Varying a minibinder against a Bifidobacterium flavodoxin/nitric oxide synthase

The target is flavodoxin/nitric oxide synthase from Bifidobacterium.

Target sequence: MKALIVIESCFGNTEQIAQAIVAGLRSRDIEAAVVQANQSPKIDDIELLIIGAPTHSLGLPKPATRRQANAKGGHAEESGVSEWLDALAKLQGRRVAAFATVTGGRFTGSAARAIAKKMRRHSADVVACEDFLVSGTQGPIADGELTRAEQWGAALI

Starting binder: NDISGREFFEIITEDVVPDDPDQREIHNLLRAFVEANPNATQADVHAFLQELLAQDKEDEARQ

Predicted starting complex, target first:
């Protein structure tokens, strides 16, 4: 089985979660890699597609919210997960998992739920959807969340 | 760049999950803000959202 984790990360937190997920997958002998959405990765040979993004102002990063992040010292590109997902062909039941980094609280929203919604529109089989807590927009990742991400990755099989 | 508060509101609420009552509440508060403040900028809407998020966390801590 081959897995691919496609991410966007403005401050590095989402990438750290992604690397923990890879460690979980590799502990189950699953071939896995992390790539950036803006590299337009090909998924034809991928059996498990995992997609992750930071949560920006209730949902997926957008050009306006990426510019705000960069004004605060982030390193977002002009396009990311939202744009890559909109350009994907139909997934024909491809197994997909979604994750996000969130700051917590009942109002924060979730990029993972937005990803899952878009993937169902592309006929994906969404098998998991999970949020991982950061202490603030720039981090750090909350205690225990990297361990939880590794466990989540191992459980996706 | 030069986007209005209303444009920013529409962008950030695009992904709101429709059956979540907390997301409906925050959506309604943001809508009321942009309707009451037609000259608000993106930064004004962002600051208002951050204030709501911060108040929510403070209320949880005091329970």
């Amino acid at each position: 089985m081959k897995a691919l984790i496609v991410i966007e990360s403005c401050f590095g937190n989402t990438e750290q979660i992604a690397q923990a997920i890879v460690a979980g997958l590799r502990s189950r002998d699953i071939e896995a890699a992390v790539v950036q959405a803006n590299q337009s990765p090909k998924i034809d040979d991928i059996e498990l597609l995992i997609i992750g993004a930071p949560t920006h102002s209730l949902g997926l990063p957008k050009p306006a919210t990426r510019r705000q992040a960069n004004a605060k010292g982030g390193h977002a590109e002009e396009s990311g997960v939202s744009e890559w997902l909109d350009a994907l062909a139909k997934l024909q039941g491809r197994r997909v998992a979604a994750f996000a980094t969130v700051t917590g609280g009942r109002f924060t929203g979730s990029a993972a739920r937005a990803i899952a919604k878009k993937m169902r529109r592309h006929s994906a089989d969404v098998v998991a959807c999970e949020d991982f807590l950061v202490s603030g927009t720039q981090g750090p990742i909350a205690d225990g969340e990297l361990t939880r991400a590794e466990q989540w990755g191992a459980a996706l099989i | 760049n030069d986007i209005s508060g209303r444009e920013f509101f529409e962008i950030i609420t695009e992904d709101v999950v429709p059956d979540d009552p907390d997301q409906r509440e925050i959506h309604n508060l943001l809508r009321a803000f942009v309707e009451a403040n037609p000259n608000a900028t993106q930064a004004d809407v962002h600051a208002f959202l951050q204030e709501l998020l911060a108040q929510d966390k403070e209320d949880e801590a005091r329970q």

All structures and mutation effects here are computed predictions rather than measurements.

Problem: Ile12, in the binder's first helix, rests against target Ser57. Does I12T reduce predicted affinity?

Solution: Yes, sharply, so the starting design remains the running best. The variant cannot be placed reliably on the target. A smaller, more polar side chain probably fills this spot poorly.

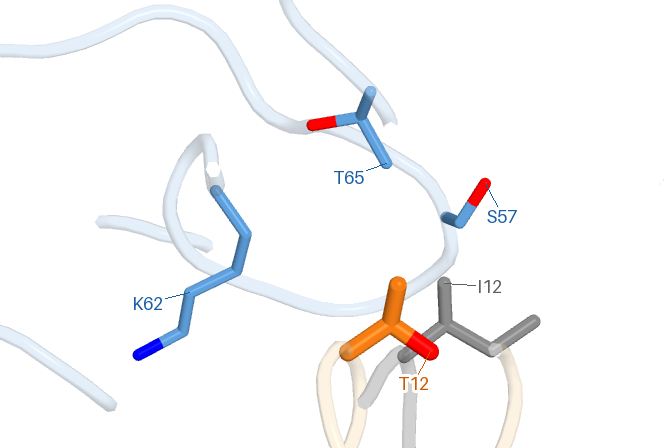
I12T, with the old side chain in gray, the new in orange, and target Ser57, Lys62 and Thr65 in blue. The close-ups each come from a single predicted structure, whose polar contacts are dashed; the text counts only contacts that most of the models share.

Problem: Binder Gln23, in the second helix, hydrogen-bonds to the backbone of target Phe107. Binder Leu49, in the third, contacts target Ser57 and Leu58. Could Q23S with L49V boost binding?

Solution: No, predicted binding falls, and no dependable arrangement emerges. Either shortened side chain may fail to reach its partners.

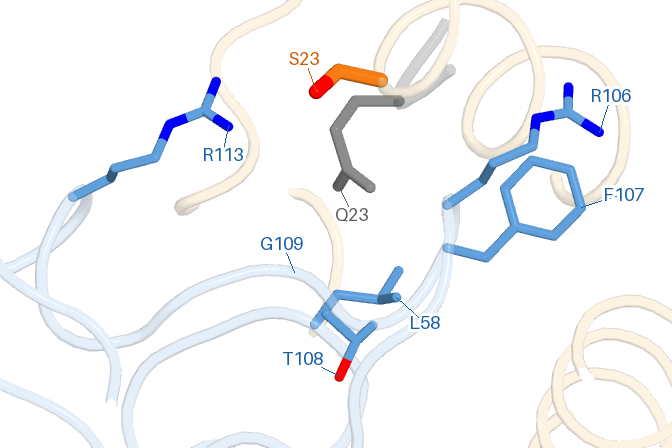
Q23S near target Leu58, Phe107 and Thr108.

Problem: Binder loop residue Val17 contacts target Arg113, and third-helix Leu53 lies against target Phe107 and Thr108. Is V17E with L53Q enhancing, neutral or detrimental?

Solution: Strongly enhancing in the prediction, and both mutations enter the running best. Glu17 only grazes target Arg113 and Lys117, while Gln53 hydrogen-bonds to the Phe107 backbone, which binder Gln23 releases. Charge attraction or the new bond may help, but this step cannot separate them.

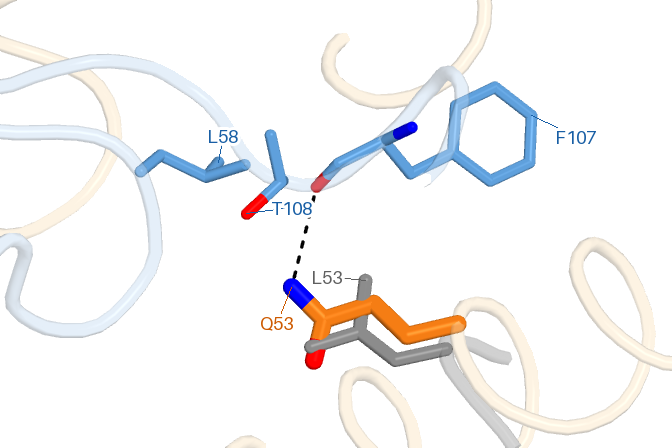
L53Q beside target Leu58, Phe107 and Thr108.

Problem: Binder Asp22, in the second helix, forms a salt bridge with target Arg106. Does D22Y reduce affinity?

Solution: No, predicted affinity is about the same, and the running best stands. Tyr22 lies against target Arg106 and Phe107, perhaps offsetting the salt bridges lost from binder positions 22 and 25.

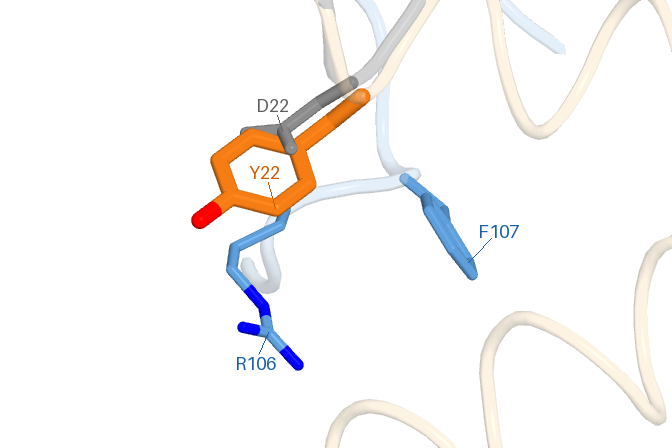
D22Y beside target Arg106 and Phe107.

Problem: Binder Asp56, in the third helix, contacts target Phe107 and holds target Arg106 through a salt bridge and a hydrogen bond to its backbone. Could D56G boost binding?

Solution: Yes, predicted binding improves, and D56G is carried forward. Gly56 only skims target residues 105 to 107, but contacts appear elsewhere, including a salt bridge from binder Glu14 to target Lys62. Removing the side chain may let the binder settle more comfortably against the target.

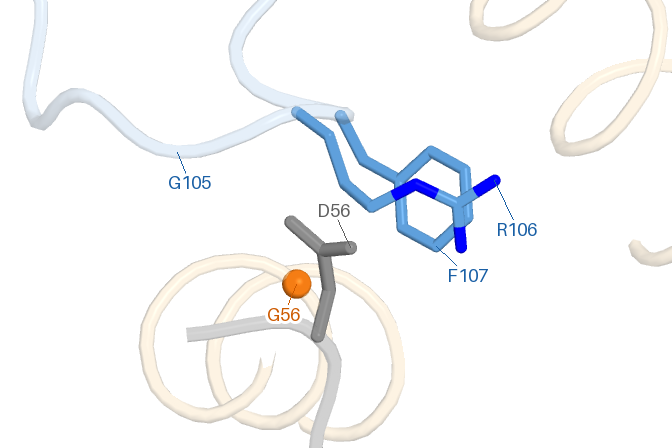
D56G beside target Gly105, Arg106 and Phe107.

Problem: In the binder's first helix, Phe8 contacts target Ala64 and Thr65, and Ile12 meets target Ser57. Is F8H with I12K enhancing, neutral or detrimental?

Solution: Severely detrimental to predicted binding, with no reliable placement. Burying a lysine's charge could be costly, though the histidine may share the blame.

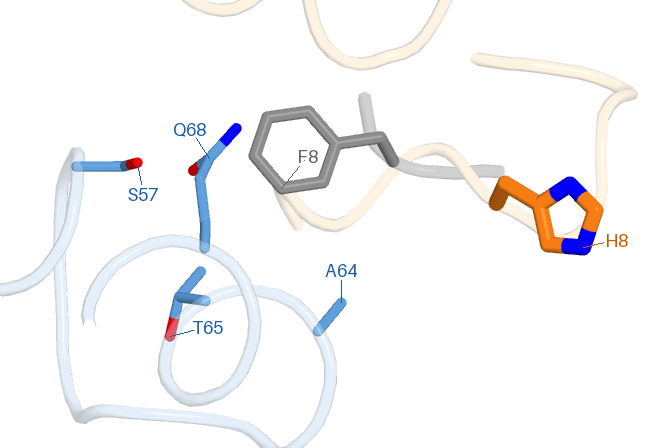
F8H, overlaid on the earlier design's pose, near target Ser57, Ala64, Thr65 and Gln68.

Problem: Binder Ile12 touches target Ser57, and third-helix Glu60 lies against target Gly105 and Arg106. Does I12L with E60H reduce affinity?

Solution: Yes, predicted affinity drops. Leu12 merely brushes target Ser57, Leu58 and Thr65, and His60 finds no lasting partner. Looser packing at either site could be responsible.

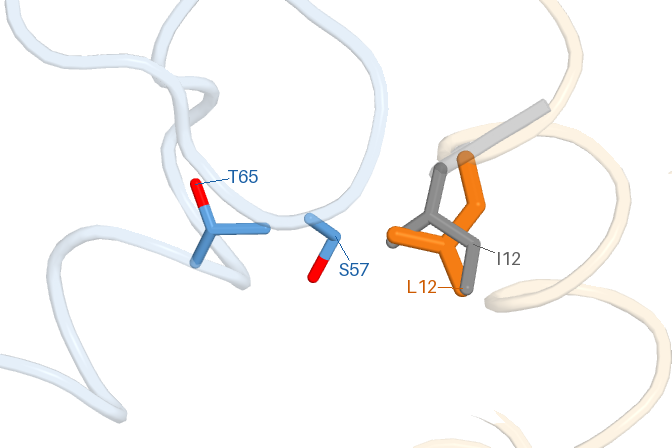
I12L beside target Ser57 and Thr65.

Problem: Binder Gln23 and Gly56 both lightly touch the target loop around Arg106 and Phe107. Could Q23L with G56Y boost binding?

Solution: No, predicted binding is far weaker. Leu23 meets target Gly109 and Tyr56 presses on Arg106 and Phe107, but hydrogen bonds to target Ser57 and Lys72 disappear. The added bulk may displace the binder, or the polar group of Gln23 may be missed.

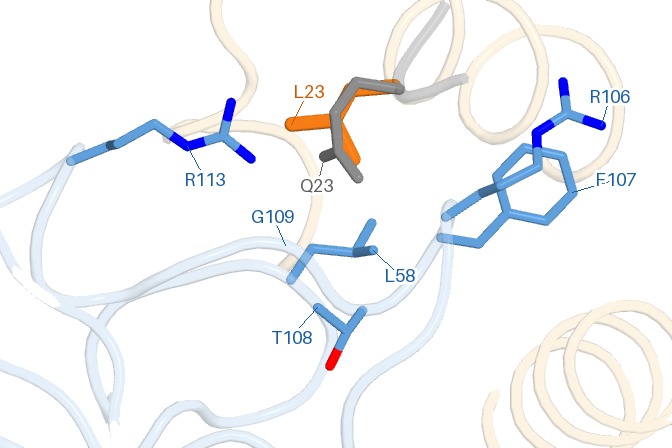
Q23L near target Arg106, Phe107 and Gly109.

Problem: Binder Glu60 rests on target Gly105 and Arg106. Is E60W enhancing, neutral or detrimental?

Solution: Neutral in the prediction, so Glu60 stays. Trp60 keeps both contacts, and binder Gly56 gains a backbone hydrogen bond to Arg106. Position 60 apparently does not require a negative charge.

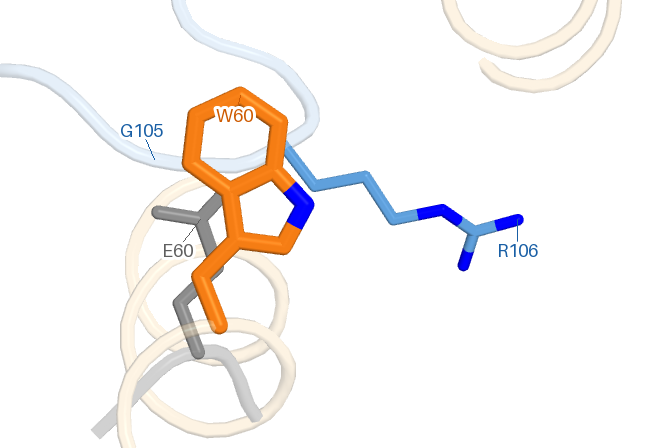
E60W beside target Gly105 and Arg106.

Problem: Binder Glu17 grazes target Lys117, and second-helix Ile26 sits against target Leu58 and Phe107. Does E17D with I26V reduce affinity?

Solution: No, predicted affinity holds, and neither mutation is kept. Asp17 brushes target Arg113, and Val26 retains both partners. Preserving charge and hydrophobic character seems sufficient.

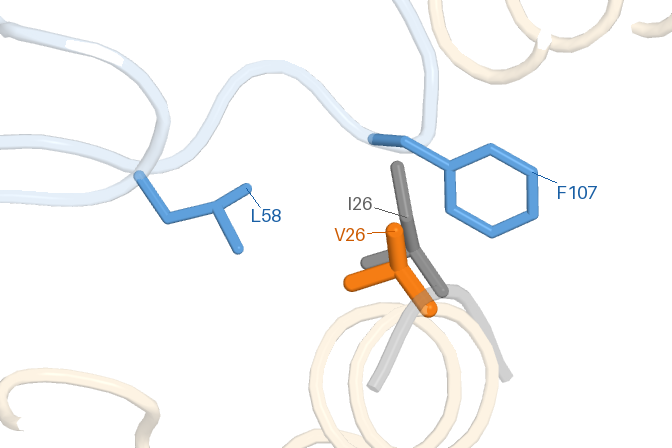
I26V beside target Leu58 and Phe107.

Problem: Binder Phe8 contacts target Ala64 and Thr65, and binder Glu60 contacts target Gly105 and Arg106. Could F8Y with E60Q boost binding?

Solution: No, binding is expected to stay level, leaving the running best unchanged. Tyr8 hydrogen-bonds to target Ser57 and Gln68, and Gln60 to the Gly105 backbone, while binder His46 loses its bond to target Lys72. New hydrogen bonds may only repay the cost of shedding water.

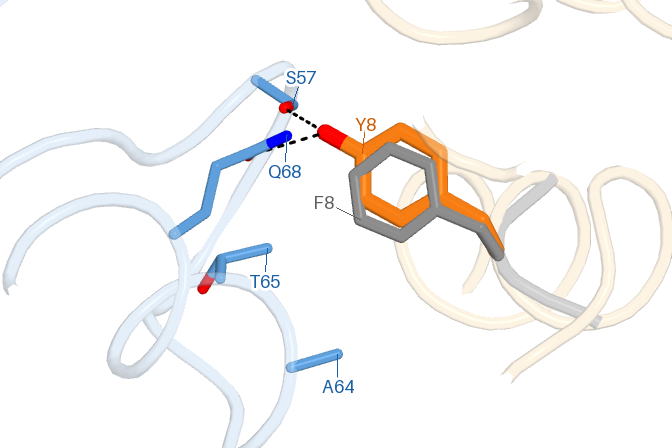
F8Y among target Ser57, Ala64, Thr65 and Gln68.

Problem: Binder Leu30, in the second helix, just reaches target Leu58, and third-helix Leu52 just reaches target Phe107. Is L30Y with L52W enhancing, neutral or detrimental?

Solution: Highly detrimental to predicted affinity. Each aromatic ring engages its target neighbor more fully, so the contacts do not explain the loss. The bulk might disturb packing between the binder's helices.

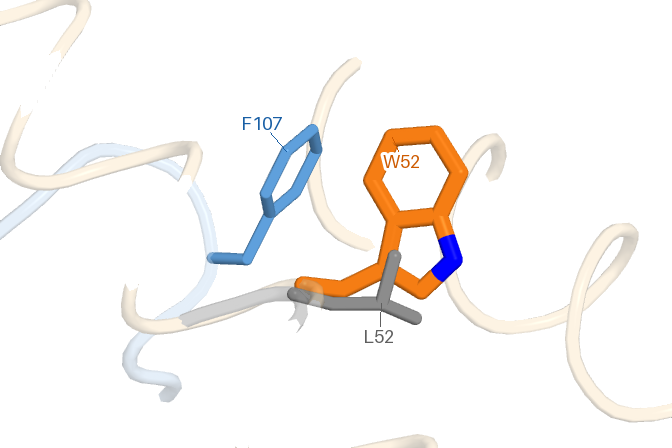
L52W beside target Phe107.

Problem: Binder Asp22 forms a salt bridge with target Arg106 and touches Phe107. Binder Gln53 hydrogen-bonds to the backbones of target Ser57 and Phe107. Does D22N with Q53L reduce affinity?

Solution: No, it raises predicted affinity, and both mutations join the running best. Asn22 hydrogen-bonds to Arg106, and the restored Leu53 rests on Phe107. Binder Gln23 and Gly56 gain hydrogen bonds to the backbone of target residues 106 to 108, suggesting a better fit along that loop.

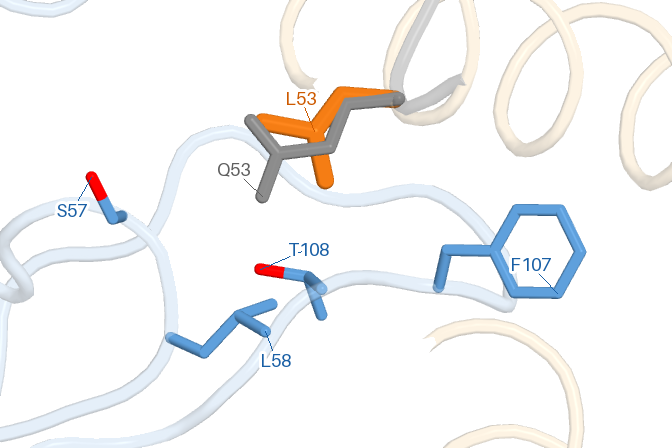
Q53L among target Ser57, Leu58, Phe107 and Thr108.

Problem: Binder Glu17 now forms a salt bridge with target Arg113. Could E17D boost binding?

Solution: No, predicted binding stays level, and Glu17 remains. The shorter Asp17 hardly reaches Arg113, but binder Asp20 picks up a salt bridge to it, possibly compensating.

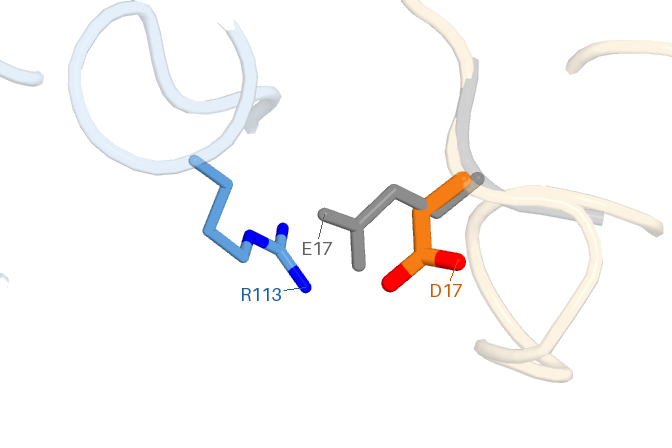
E17D beside target Arg113.

Problem: Binder Ile12 contacts target Ser57, and third-helix Asp59 forms a salt bridge with target Arg106. Is I12D with D59Y enhancing, neutral or detrimental?

Solution: Detrimental, with a large predicted loss. Asp12 only skims Ser57 and nearby target residues, while Tyr59 touches Arg106 without the salt bridge. A poorly accommodated charge at position 12 would fit earlier steps, although either mutation could contribute.

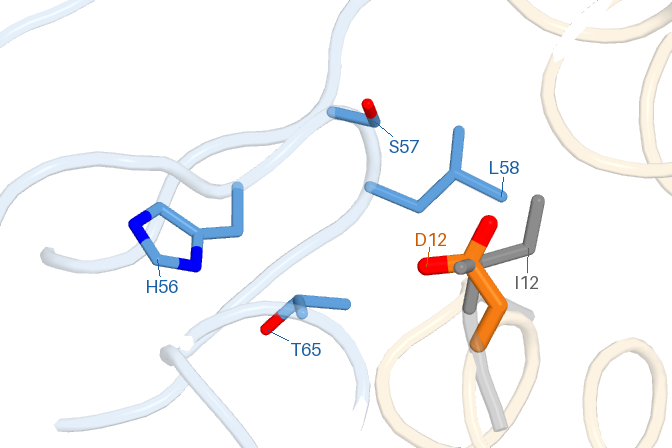
I12D among target His56, Ser57, Leu58 and Thr65.

Problem: In the current running best, Glu17 pairs with target Arg113, and Ile26 contacts target Leu58 and Phe107. Does E17D with I26V reduce affinity in this setting?

Solution: No, predicted affinity is again about the same, and the pair is not retained. Val26 keeps its partners, while Asp17 has no stable contact, suggesting that its salt bridge is dispensable.

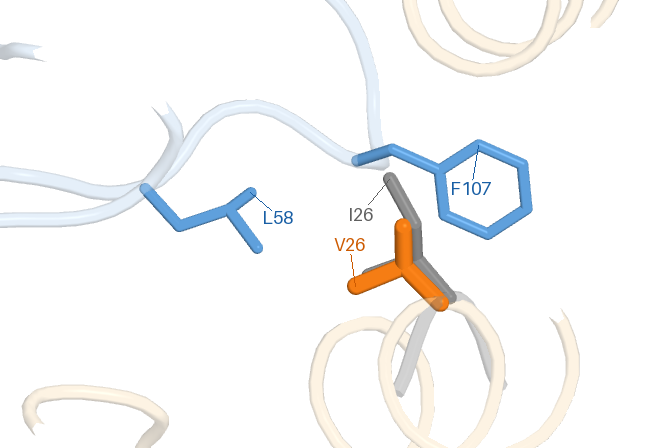
I26V next to target Leu58 and Phe107.

Problem: Binder loop residue Ile3 brushes target Ala64, and binder Gly56 shares a backbone hydrogen bond with target Arg106. Could I3V with G56N boost binding?

Solution: No, predicted binding weakens. Val3 grazes target Ala64 and Arg67. Asn56 hydrogen-bonds to Arg106 and touches target Phe107, but binder Asp59 loses its salt bridge to Arg106. A side chain at position 56 may again be in the way, though I3V could also matter.

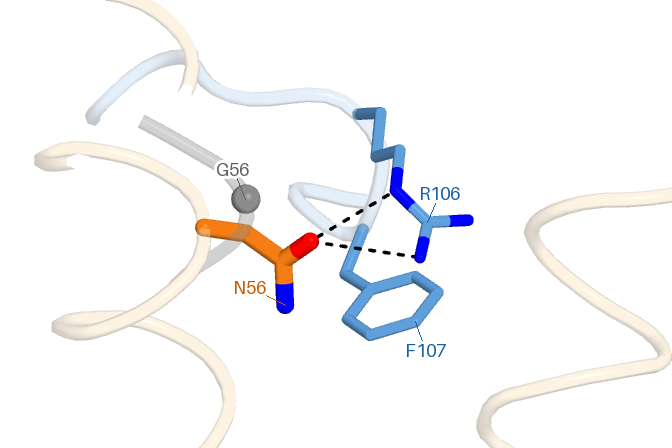
G56N beside target Arg106 and Phe107.

The overall best design carries V17E, D22N and D56G, and is predicted to bind far better than the start.

Final binder: NDISGREFFEIITEDVEPDDPNQREIHNLLRAFVEANPNATQADVHAFLQELLAQGKEDEARQ

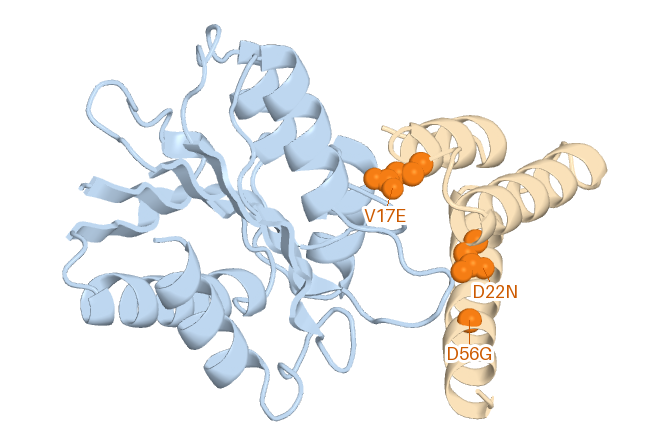
The final complex, with the target in pale blue, the binder in pale orange, and side chains that differ from the start as orange spheres.

The predictions favor a hydrophobic binder face. Phe8, Ile11 and Ile12 cover target Ser57, Lys62 and the helix around Ala64, while binder Val16, Ile26, Leu49 and Leu53 gather around target Leu58 and Phe107. Isoleucine is preferred at position 12, since every variant replacing it fares worse. Tyrosine at 8 and valine at 26 appear tolerated.

Along the target loop around Arg106, the favored binder has glycine at 56, hydrogen bonds from Asn22, Gln23 and Lys57, and salt bridges from Glu25 and Asp59. Elsewhere, binder Asp15 pairs with target Lys62, binder His46 bonds to target Lys72, and either acidic residue suits position 17. The predictions argue against polar or charged residues at 12, side chains at 56, shortening 23 and 49 together, and placing large aromatics at both 30 and 52.